Our target is a pyridoxamine 5'-phosphate oxidase from Nocardia.

Target sequence: MADASGGGRAVVHLDRTESMRLLAGAAVGRIVFTRNALPAIRPVNHLVEDGAVVLRTRFTTQLTTAMGGSSPVVVAYEADDIDAVRRVGWSVVVVGFARPVTDPGRVARYESLLQSWVDGEQATVVSIEPEIVTGMRLVERGC

The site lies mostly on its strands, where Val73, Val74, Val95, Phe97 and Ile132 offer nonpolar surface alongside the polar His13, Thr34, Glu131 and Thr134. We approach it with a three-helix minibinder of 65 residues.

Starting binder: SEFEQYLIFAEMALAVLEDRYPKGDNKKARKAYKKLKKFYKKAKKKGHITEKEFRKFIKEVNKHL

A model of the two together, with the target as the first chain:
Amino acid sequence: MADASGGGRAVVHLDRTESMRLLAGAAVGRIVFTRNALPAIRPVNHLVEDGAVVLRTRFTTQLTTAMGGSSPVVVAYEADDIDAVRRVGWSVVVVGFARPVTDPGRVARYESLLQSWVDGEQATVVSIEPEIVTGMRLVERGC
Amino acid sequence: SEFEQYLIFAEMALAVLEDRYPKGDNKKARKAYKKLKKFYKKAKKKGHITEKEFRKFIKEVNKHL
Repeated sequence: MADASGGGRAVVHLDRTESMRLLAGAAVGRIVFTRNALPAIRPVNHLVEDGAVVLRTRFTTQLTTAMGGSSPVVVAYEADDIDAVRRVGWSVVVVGFARPVTDPGRVARYESLLQSWVDGEQATVVSIEPEIVTGMRLVERGC
Repeated sequence: SEFEQYLIFAEMALAVLEDRYPKGDNKKARKAYKKLKKFYKKAKKKGHITEKEFRKFIKEVNKHL
């Protein structure tokens, strides 16, 4: 008996506060959105402020096209830190609404806090307000 | 359109919760599904989804409660 390998890790579901804390500690994530009824995904840098995910993306035209102009856009946002060898770590998925950040003071601050991935600085600052937040950890049993 | 975005939210959020809580039998799952129900009710009240769509989404959510 004792097939312990299959039971050597446990899933711990996280509340919103802990999920957002983990997300805040990650440097990159992936924004998932729809464009003409098809899925699209973009890796981006982000930060978390006031419960919102803030990011800069030089693919703003594609995201703006998905937004249809001025309307907010539903996105999913995912980040994780999983050690595939040890089979432990965490993942967070949020679903919410993305909007451009337009206040010049906030834009300037976020541009200074978020590293540009590409020269040229044509990136737009976007804020995602999470409506649904899910987080989980894979932990060693007994933790 | 905003109307279209609320339909996308409804489908995406449900799919994410079903994936993240495959067993569904825990306090955090129930809390998340109840929050999604509140969102659907608000969206219907504001006219962002139809009665038919609301009933569909609520039926699916209730399977997890």

Every structure and binding effect here comes from computation, and none is a laboratory measurement. Each mutant is built from the best design so far, which we call the reference, and edits always refer to the binder.

## Mutant 1

We begin with F9W, A13R and Y21F. In the first helix, Phe9 rests on the target's Val74, Val95, Phe97 and Glu131, and Ala13 grazes its Val95 and Ile132. Tyr21, in a loop, meets target His13 and Thr134.

Relative to the reference, the predicted interaction is much weaker. No reliable bound arrangement emerges. Tryptophan and arginine may crowd the nonpolar patch, though we cannot separate the edits.

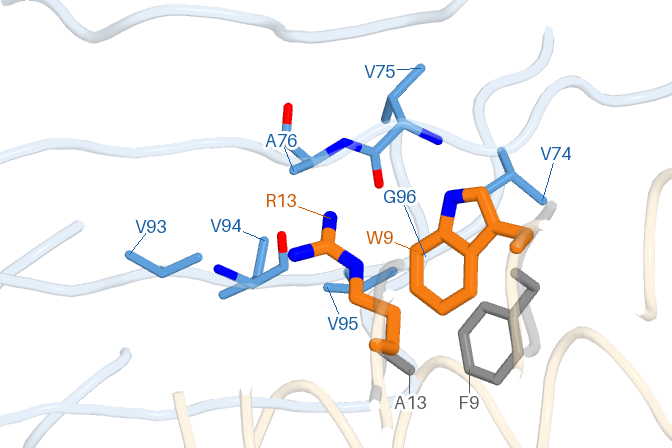
F9W and A13R on the reference pose near target Val74 and Val95, with old side chains gray, new ones orange and target residues blue. Each close-up shows one of several predicted models, with close polar atoms joined by dashes; some don't hold up in repeat predictions, and the text doesn't count them.

## Mutant 2

Next come E2V, I8K and V16I, all in the first helix. Glu2 brushes target Ser71, Ile8 lies against target Val74, and Val16 against target Val93 and Val95.

Together they are predicted to be favorable for binding, and this becomes the reference. Lys8 and Ile16 keep their predecessors' partners, while Val2 has no stable one. Binder Asn62 gains a hydrogen bond to the target's Glu131 backbone and Phe54 reaches target Phe97, while Lys28 leaves target His13 and Leu14. Closer engagement of the third helix may explain the gain.

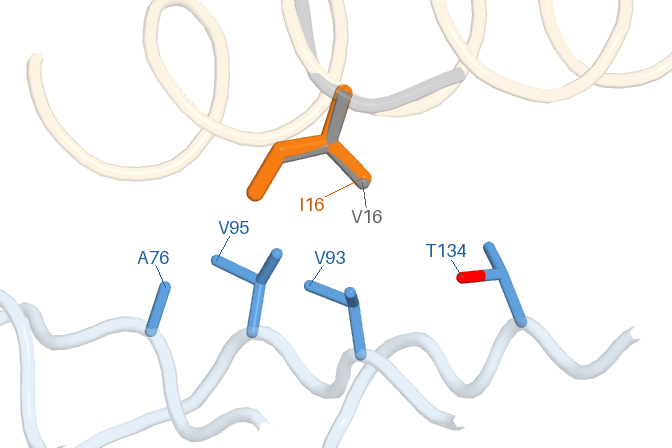
V16I with target Ala76, Val93, Val95 and Thr134.

## Mutant 3

Now take Q5N, F9Y, M12I and Y21Q. Gln5 hydrogen-bonds to the target's Val74 backbone, Phe9 and Met12 cover its Val74 and Val95, and Tyr21 touches its His13 and Thr134.

In the model, the binder appears to bind far less tightly, and its placement is uncertain. Asparagine may be too short for the hydrogen bond, or tyrosine's hydroxyl may be buried without a partner.

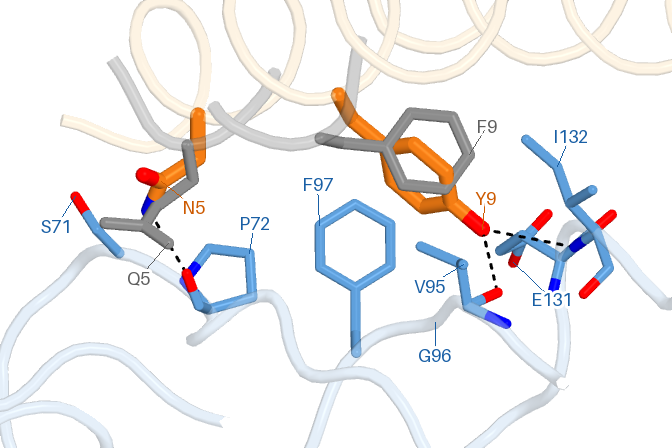
F9Y and Q5N with target Pro72, Val95, Phe97 and Glu131.

## Mutant 4

I49L changes a loop residue with no lasting target contact.

The predicted association is disfavored relative to the reference. Leu49 also stays clear, but the binder shifts: Lys8 leaves target Val74 and Met12 leaves target Val75 and Ala76, while Ile16 reaches target Ile132 and Arg20 target His13. The effect is presumably indirect, through the binder's own packing.

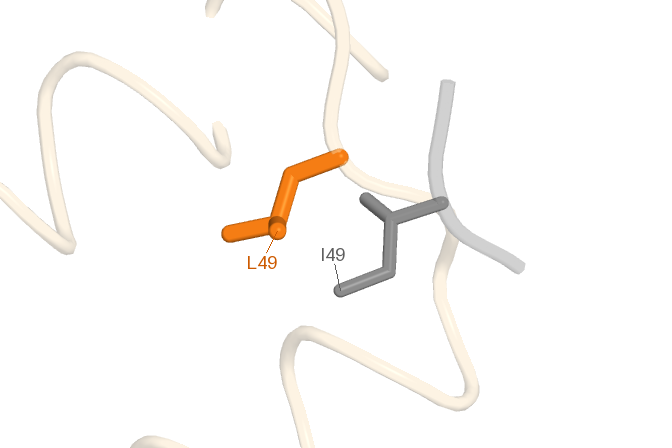
I49L, with no target residue near enough to draw.

## Mutant 5

Here we have M12F, A13K and N62Q. Met12 spans target Val74, Val75, Ala76 and Val95, Ala13 skims target Val95 and Ile132, and Asn62 bonds to the target's Glu131 backbone.

The edits make predicted binding much weaker, with no trustworthy complex. All three enlarge a side chain facing the target, so crowding is plausible.

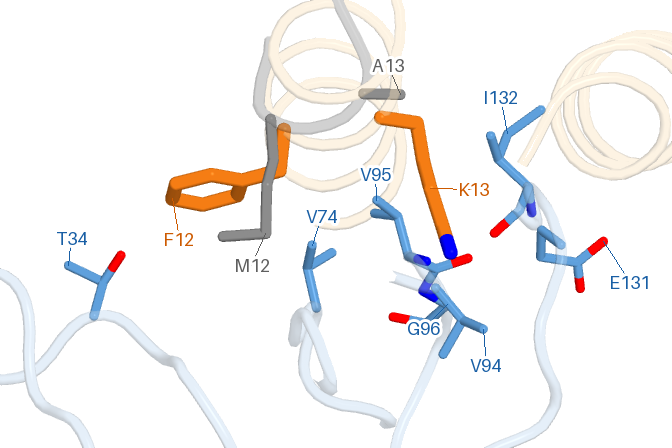
M12F and A13K on the reference pose, near target Val74, Val95 and Ile132.

## Mutant 6

Consider F9L, R20N, R55G and L65P. Phe9 covers the patch around target Phe97, and Arg20 hydrogen-bonds to target Ser91 and Thr134. Arg55 forms a salt bridge with target Glu131, and the terminal Leu65 leans on target Ile132.

We compute far weaker binding, without a dependable pose. Glycine removes the salt bridge and may loosen the third helix, but any of the four could contribute.

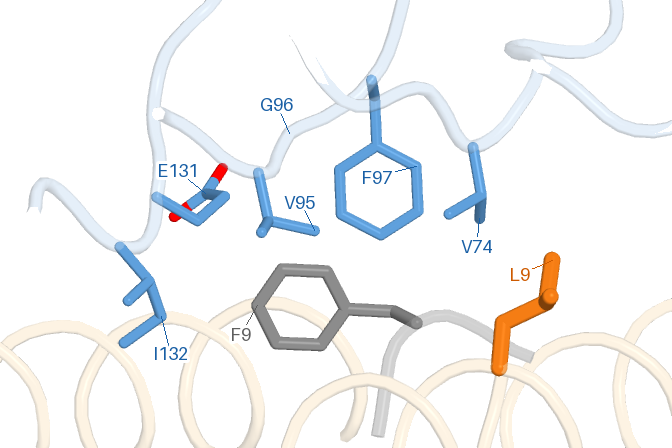
F9L on the reference pose, among target Val74, Val95, Phe97 and Glu131.

## Mutant 7

E18R reverses a charge in the first helix, where Glu18 makes no regular contact with the target.

Against the reference, the predicted interaction is much weaker, and the binder finds no convincing position. Contacts don't explain this. Perhaps Glu18 helps stabilize a binder already rich in lysine.

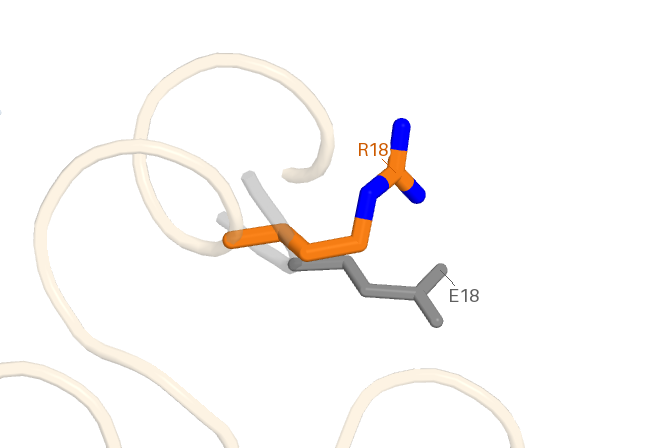
E18R on the reference pose, with no target residue close enough to show.

## Mutant 8

This mutant combines K8Y, L17I, R20K and L65F. Lys8 lies on target Val74, Leu17 and Leu65 on target Ile132, and Arg20 bonds to target Ser91 and Thr134.

The set is predicted to be strongly unfavorable for binding. With no credible pose, we can only suggest that the new rings fit poorly or that lysine cannot reproduce arginine's hydrogen bonds.

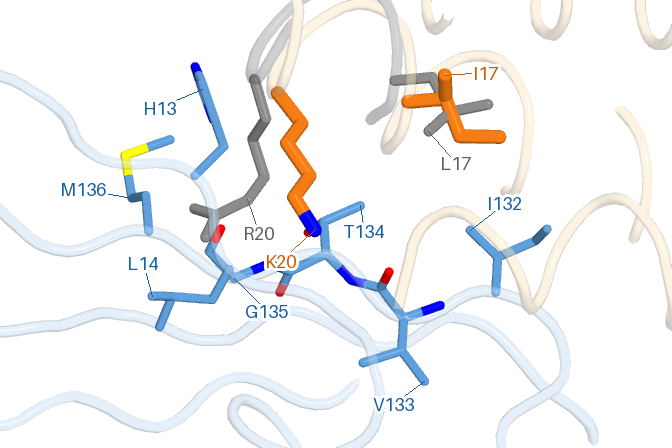
R20K and L17I on the reference pose, near target His13, Ile132 and Thr134.

## Mutant 9

F54L sits in the third helix, where Phe54 presses against target Phe97.

With this edit, the modelled binder appears to bind more tightly, and we carry it forward. Leu54 still meets Phe97. Binder Ile58 now reaches target Glu131, Gln5 target Val73, and Arg20 target His13, while Met12 and Ile16 give up some packing. The smaller side chain probably lets the helices settle differently while keeping a nonpolar contact.

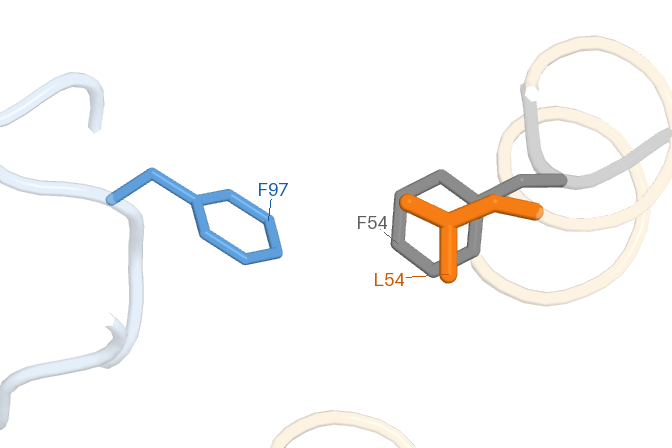
F54L beside target Phe97.

## Mutant 10

We turn to F9P, A13P, R20E and R55Q. Phe9 covers the patch around target Phe97, Ala13 grazes target Ile132, Arg20 rests on target His13, and Arg55 pairs with target Glu131.

The predicted association is heavily disfavored, and no pose can be trusted. Prolines likely disrupt the first helix, and glutamine cannot keep the salt bridge.

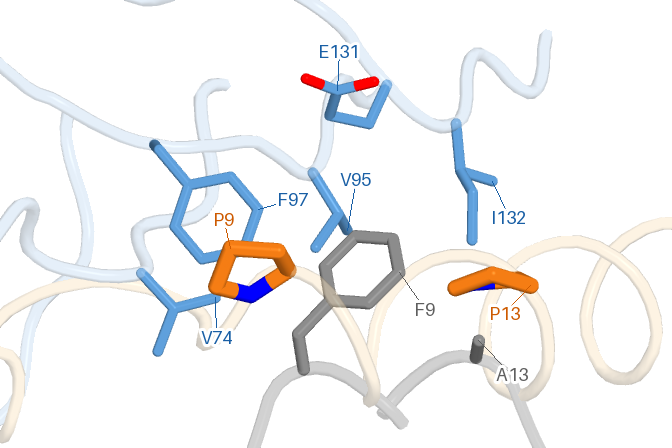
F9P and A13P on the reference pose, near target Val95, Phe97 and Ile132.

## Mutant 11

A13G removes a methyl group that only just reaches target Ile132.

It makes predicted binding weaker. Gly13 still grazes Ile132, and binder Ile16 now packs there too. Since the contacts change so little, glycine's lower helix propensity is the likelier cost.

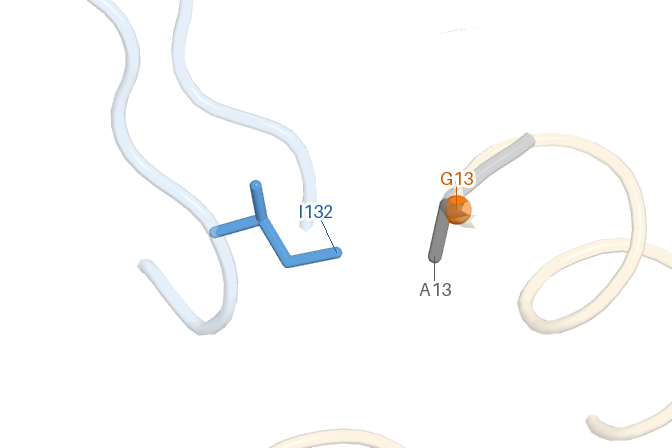
A13G beside target Ile132.

## Mutant 12

Next are K8N, R20H and L65I. Lys8 lies on target Val74, Arg20 on target His13, and Leu65 brushes target Ile132 and Thr134.

The calculation gives much weaker binding. Ile65 and Ile16 pack against target Ile132, but Asn8 hardly reaches Val74, and His20 merely skims Thr134. Shortening the side chains at 8 and 20 may cost more than the new packing returns.

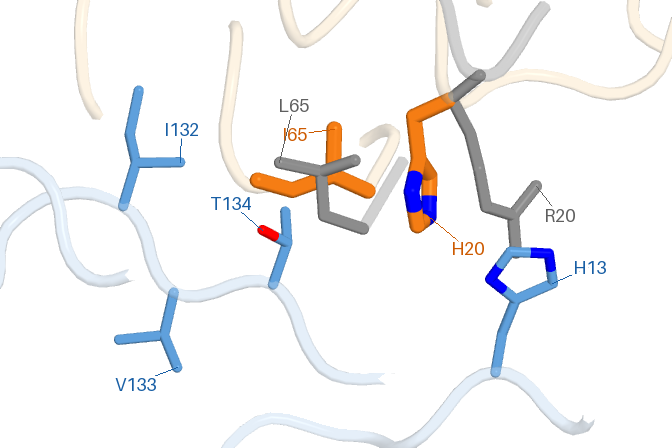
L65I and R20H with target His13, Ile132 and Thr134.

## Mutant 13

N62D alters the third-helix asparagine that hydrogen-bonds to the target's Glu131 backbone.

Compared with the reference, the predicted interaction is far weaker. The bond disappears, and Asp62 only brushes target Arg16. Aspartate has nearly the same shape, but it lacks the amide hydrogen donor and brings negative charge near Glu131, which probably explains the loss.

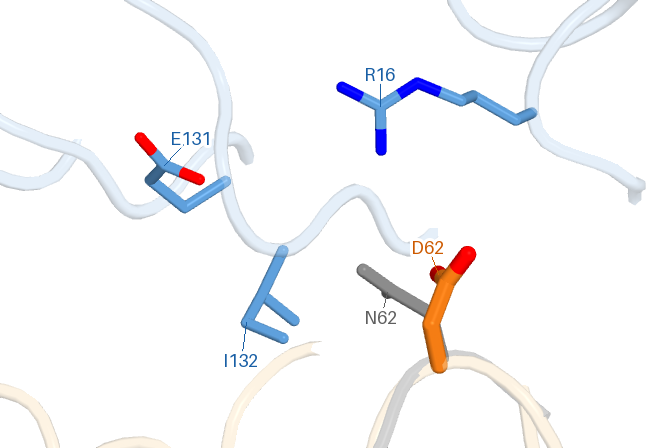
N62D with target Arg16, Glu131 and Ile132.

## Mutant 14

K8R replaces the lysine lying against target Val74.

It is predicted to be about neutral for binding, so Lys8 stays. Arg8 keeps Val74 and also packs against and hydrogen-bonds to target Thr34. That exposed bond may do little more than replace one with water.

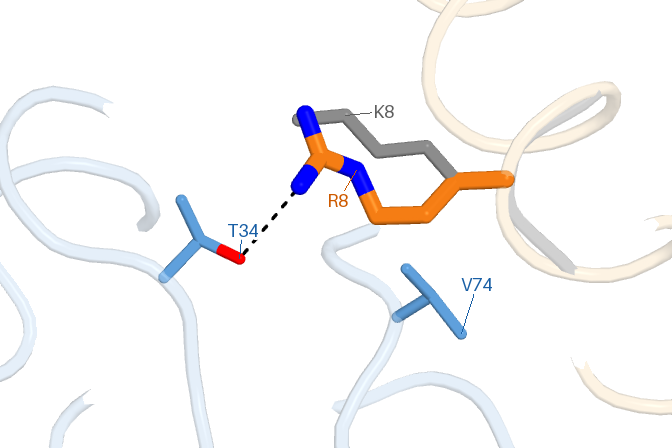
K8R with target Thr34 and Val74.

## Mutant 15

K8E changes the same lysine on target Val74, reversing its charge.

The modelled binder appears to bind much less tightly. Glu8 holds no steady contact, and binder Val61 leaves target Ile132 as Ile58 arrives there. Isoleucine, lysine and arginine all pack on Val74, so glutamate may offer too little nonpolar surface, with its charge too close.

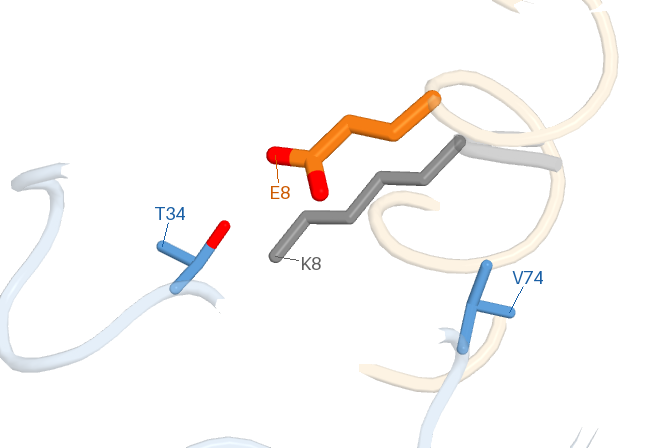
K8E with target Thr34 and Val74.

## Mutant 16

Now we try Q5L, F9Y and A13P. Gln5 touches target Val73 and bonds to the Val74 backbone, Phe9 covers the patch around target Phe97, and Ala13 skims target Ile132.

The computed association is strongly disfavored relative to the reference, and the binder's position is unresolved. Leucine's side chain cannot hydrogen-bond, and proline probably distorts the helix, so we cannot judge tyrosine by itself.

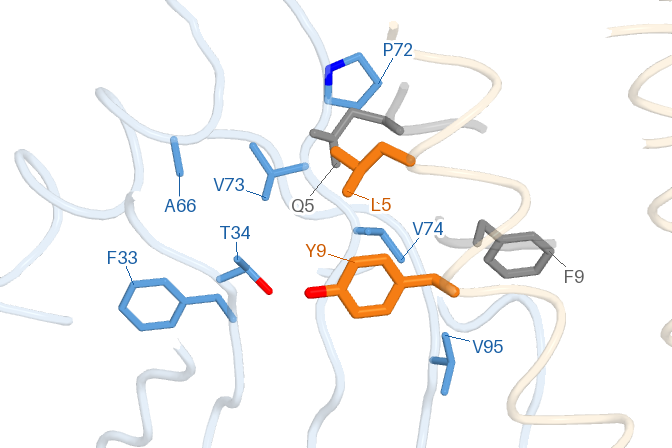
F9Y and Q5L on the reference pose, near target Val73, Val74 and Val95.

## Mutant 17

This one carries F9L, M12A, R30D and H64F. Phe9 contacts target Val74, Val95, Phe97, Glu131 and Ile132, and Met12 lies on Val95. Arg30 in the second helix and His64 in the third have no steady target partners.

These edits make predicted binding stronger, giving a new reference. Leu9 keeps Phe97 and Glu131, Ala12 grazes Val95, and Asp30 and Phe64 remain unengaged. Binder Lys8 gains a hydrogen bond to target Thr34, and Ile16 and Ile58 pack on target Ile132 as Val61 leaves it.

Smaller side chains may let the helices seat better, though no edit can take the credit alone. F9L also appeared in mutant 6, so that result evidently depended on its context.

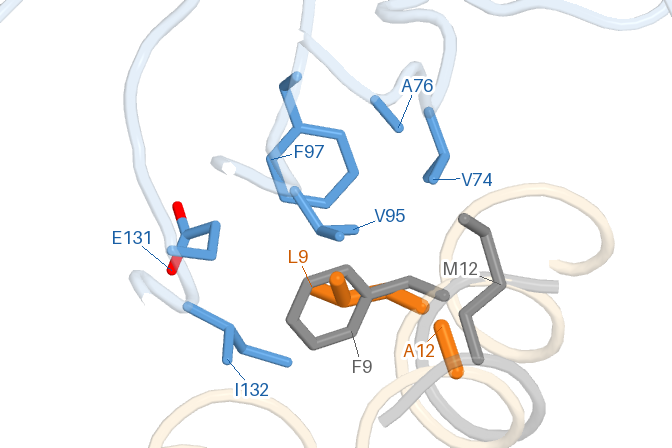
F9L and M12A with target Val74, Val95, Phe97 and Glu131.

## Mutant 18

Q5E changes the glutamine that touches target Pro72 and Val73 and bonds to the Val74 backbone.

We compute essentially unaltered binding and keep Gln5. Glu5 retains Val73 and the backbone bond, although the Pro72 contact goes, as does the bond from binder Lys8 to target Thr34. Position 5 probably accepts its hydrogen bond, which either side chain can do.

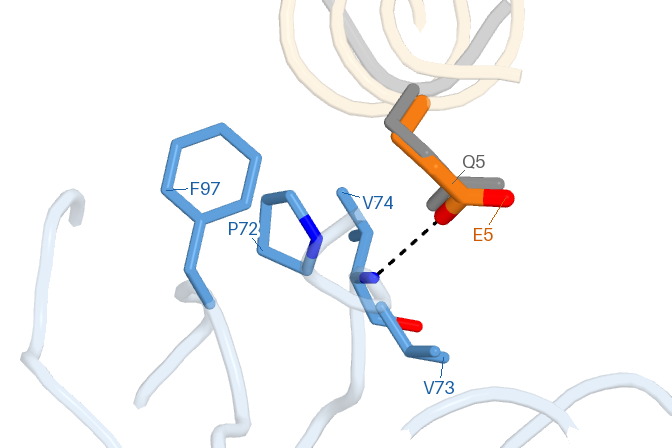
Q5E with target Pro72, Val73, Val74 and Phe97.

## Mutant 19

Take L9F, I16V, R55Y and I58V. Leu9 meets target Phe97 and Glu131, Ile16 and Ile58 share target Ile132, and Arg55 pairs with target Glu131.

Relative to the reference, the predicted interaction is far weaker, with no reliable pose. Earlier references accommodated Phe9 and Val16, so the lost salt bridge and reduced packing at 58 are reasonable suspects, though neither is isolated.

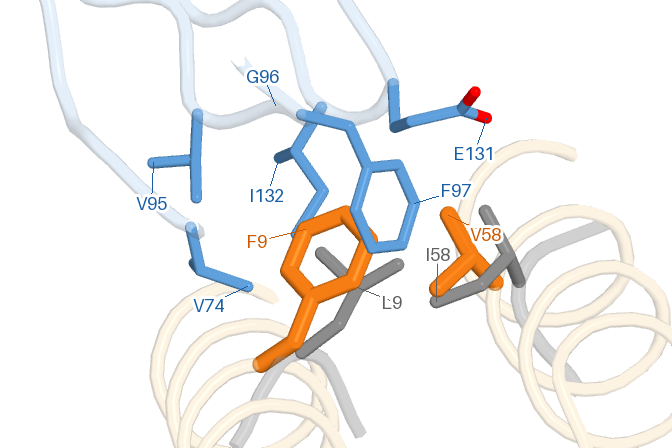
L9F and I58V on the reference pose, near target Phe97, Glu131 and Ile132.

## What this target wants

The best design is mutant 17, which carries E2V, I8K, F9L, M12A, V16I, R30D, F54L and H64F. It is predicted to bind far better than the start, with a confidently modelled interface.

Final binder: SVFEQYLKLAEAALAILEDRYPKGDNKKADKAYKKLKKFYKKAKKKGHITEKELRKFIKEVNKFL

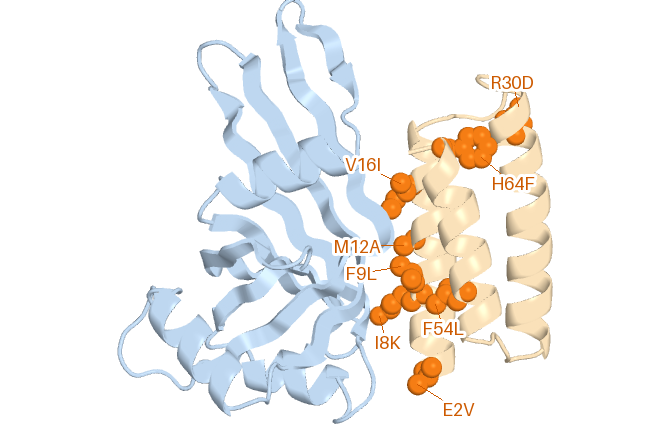
The final complex, with the target pale blue, the binder pale orange and side chains changed from the start as orange spheres.

The predictions favor an interface carried by the first and third helices. Binder Tyr6, Leu9 and Leu54 gather around target Phe97, with leucine preferred to phenylalanine at 54. Ile16 and Ile58 supply nonpolar packing on target Ile132, and Arg20 rests on target His13.

Around that packing, they favor glutamine or glutamate at 5 for the target's Val74 backbone, and lysine or arginine at 8, reaching past Val74 toward Thr34. Target Glu131 takes a salt bridge from Arg55, which is edited only in combinations, and a backbone hydrogen bond from Asn62.

The predictions argue against acidic residues at 8 or 62, glycine at 13 and, less directly, bulky residues at 13 or prolines in the first helix. They also favor keeping Glu18 and Ile49, even though neither steadily touches the target.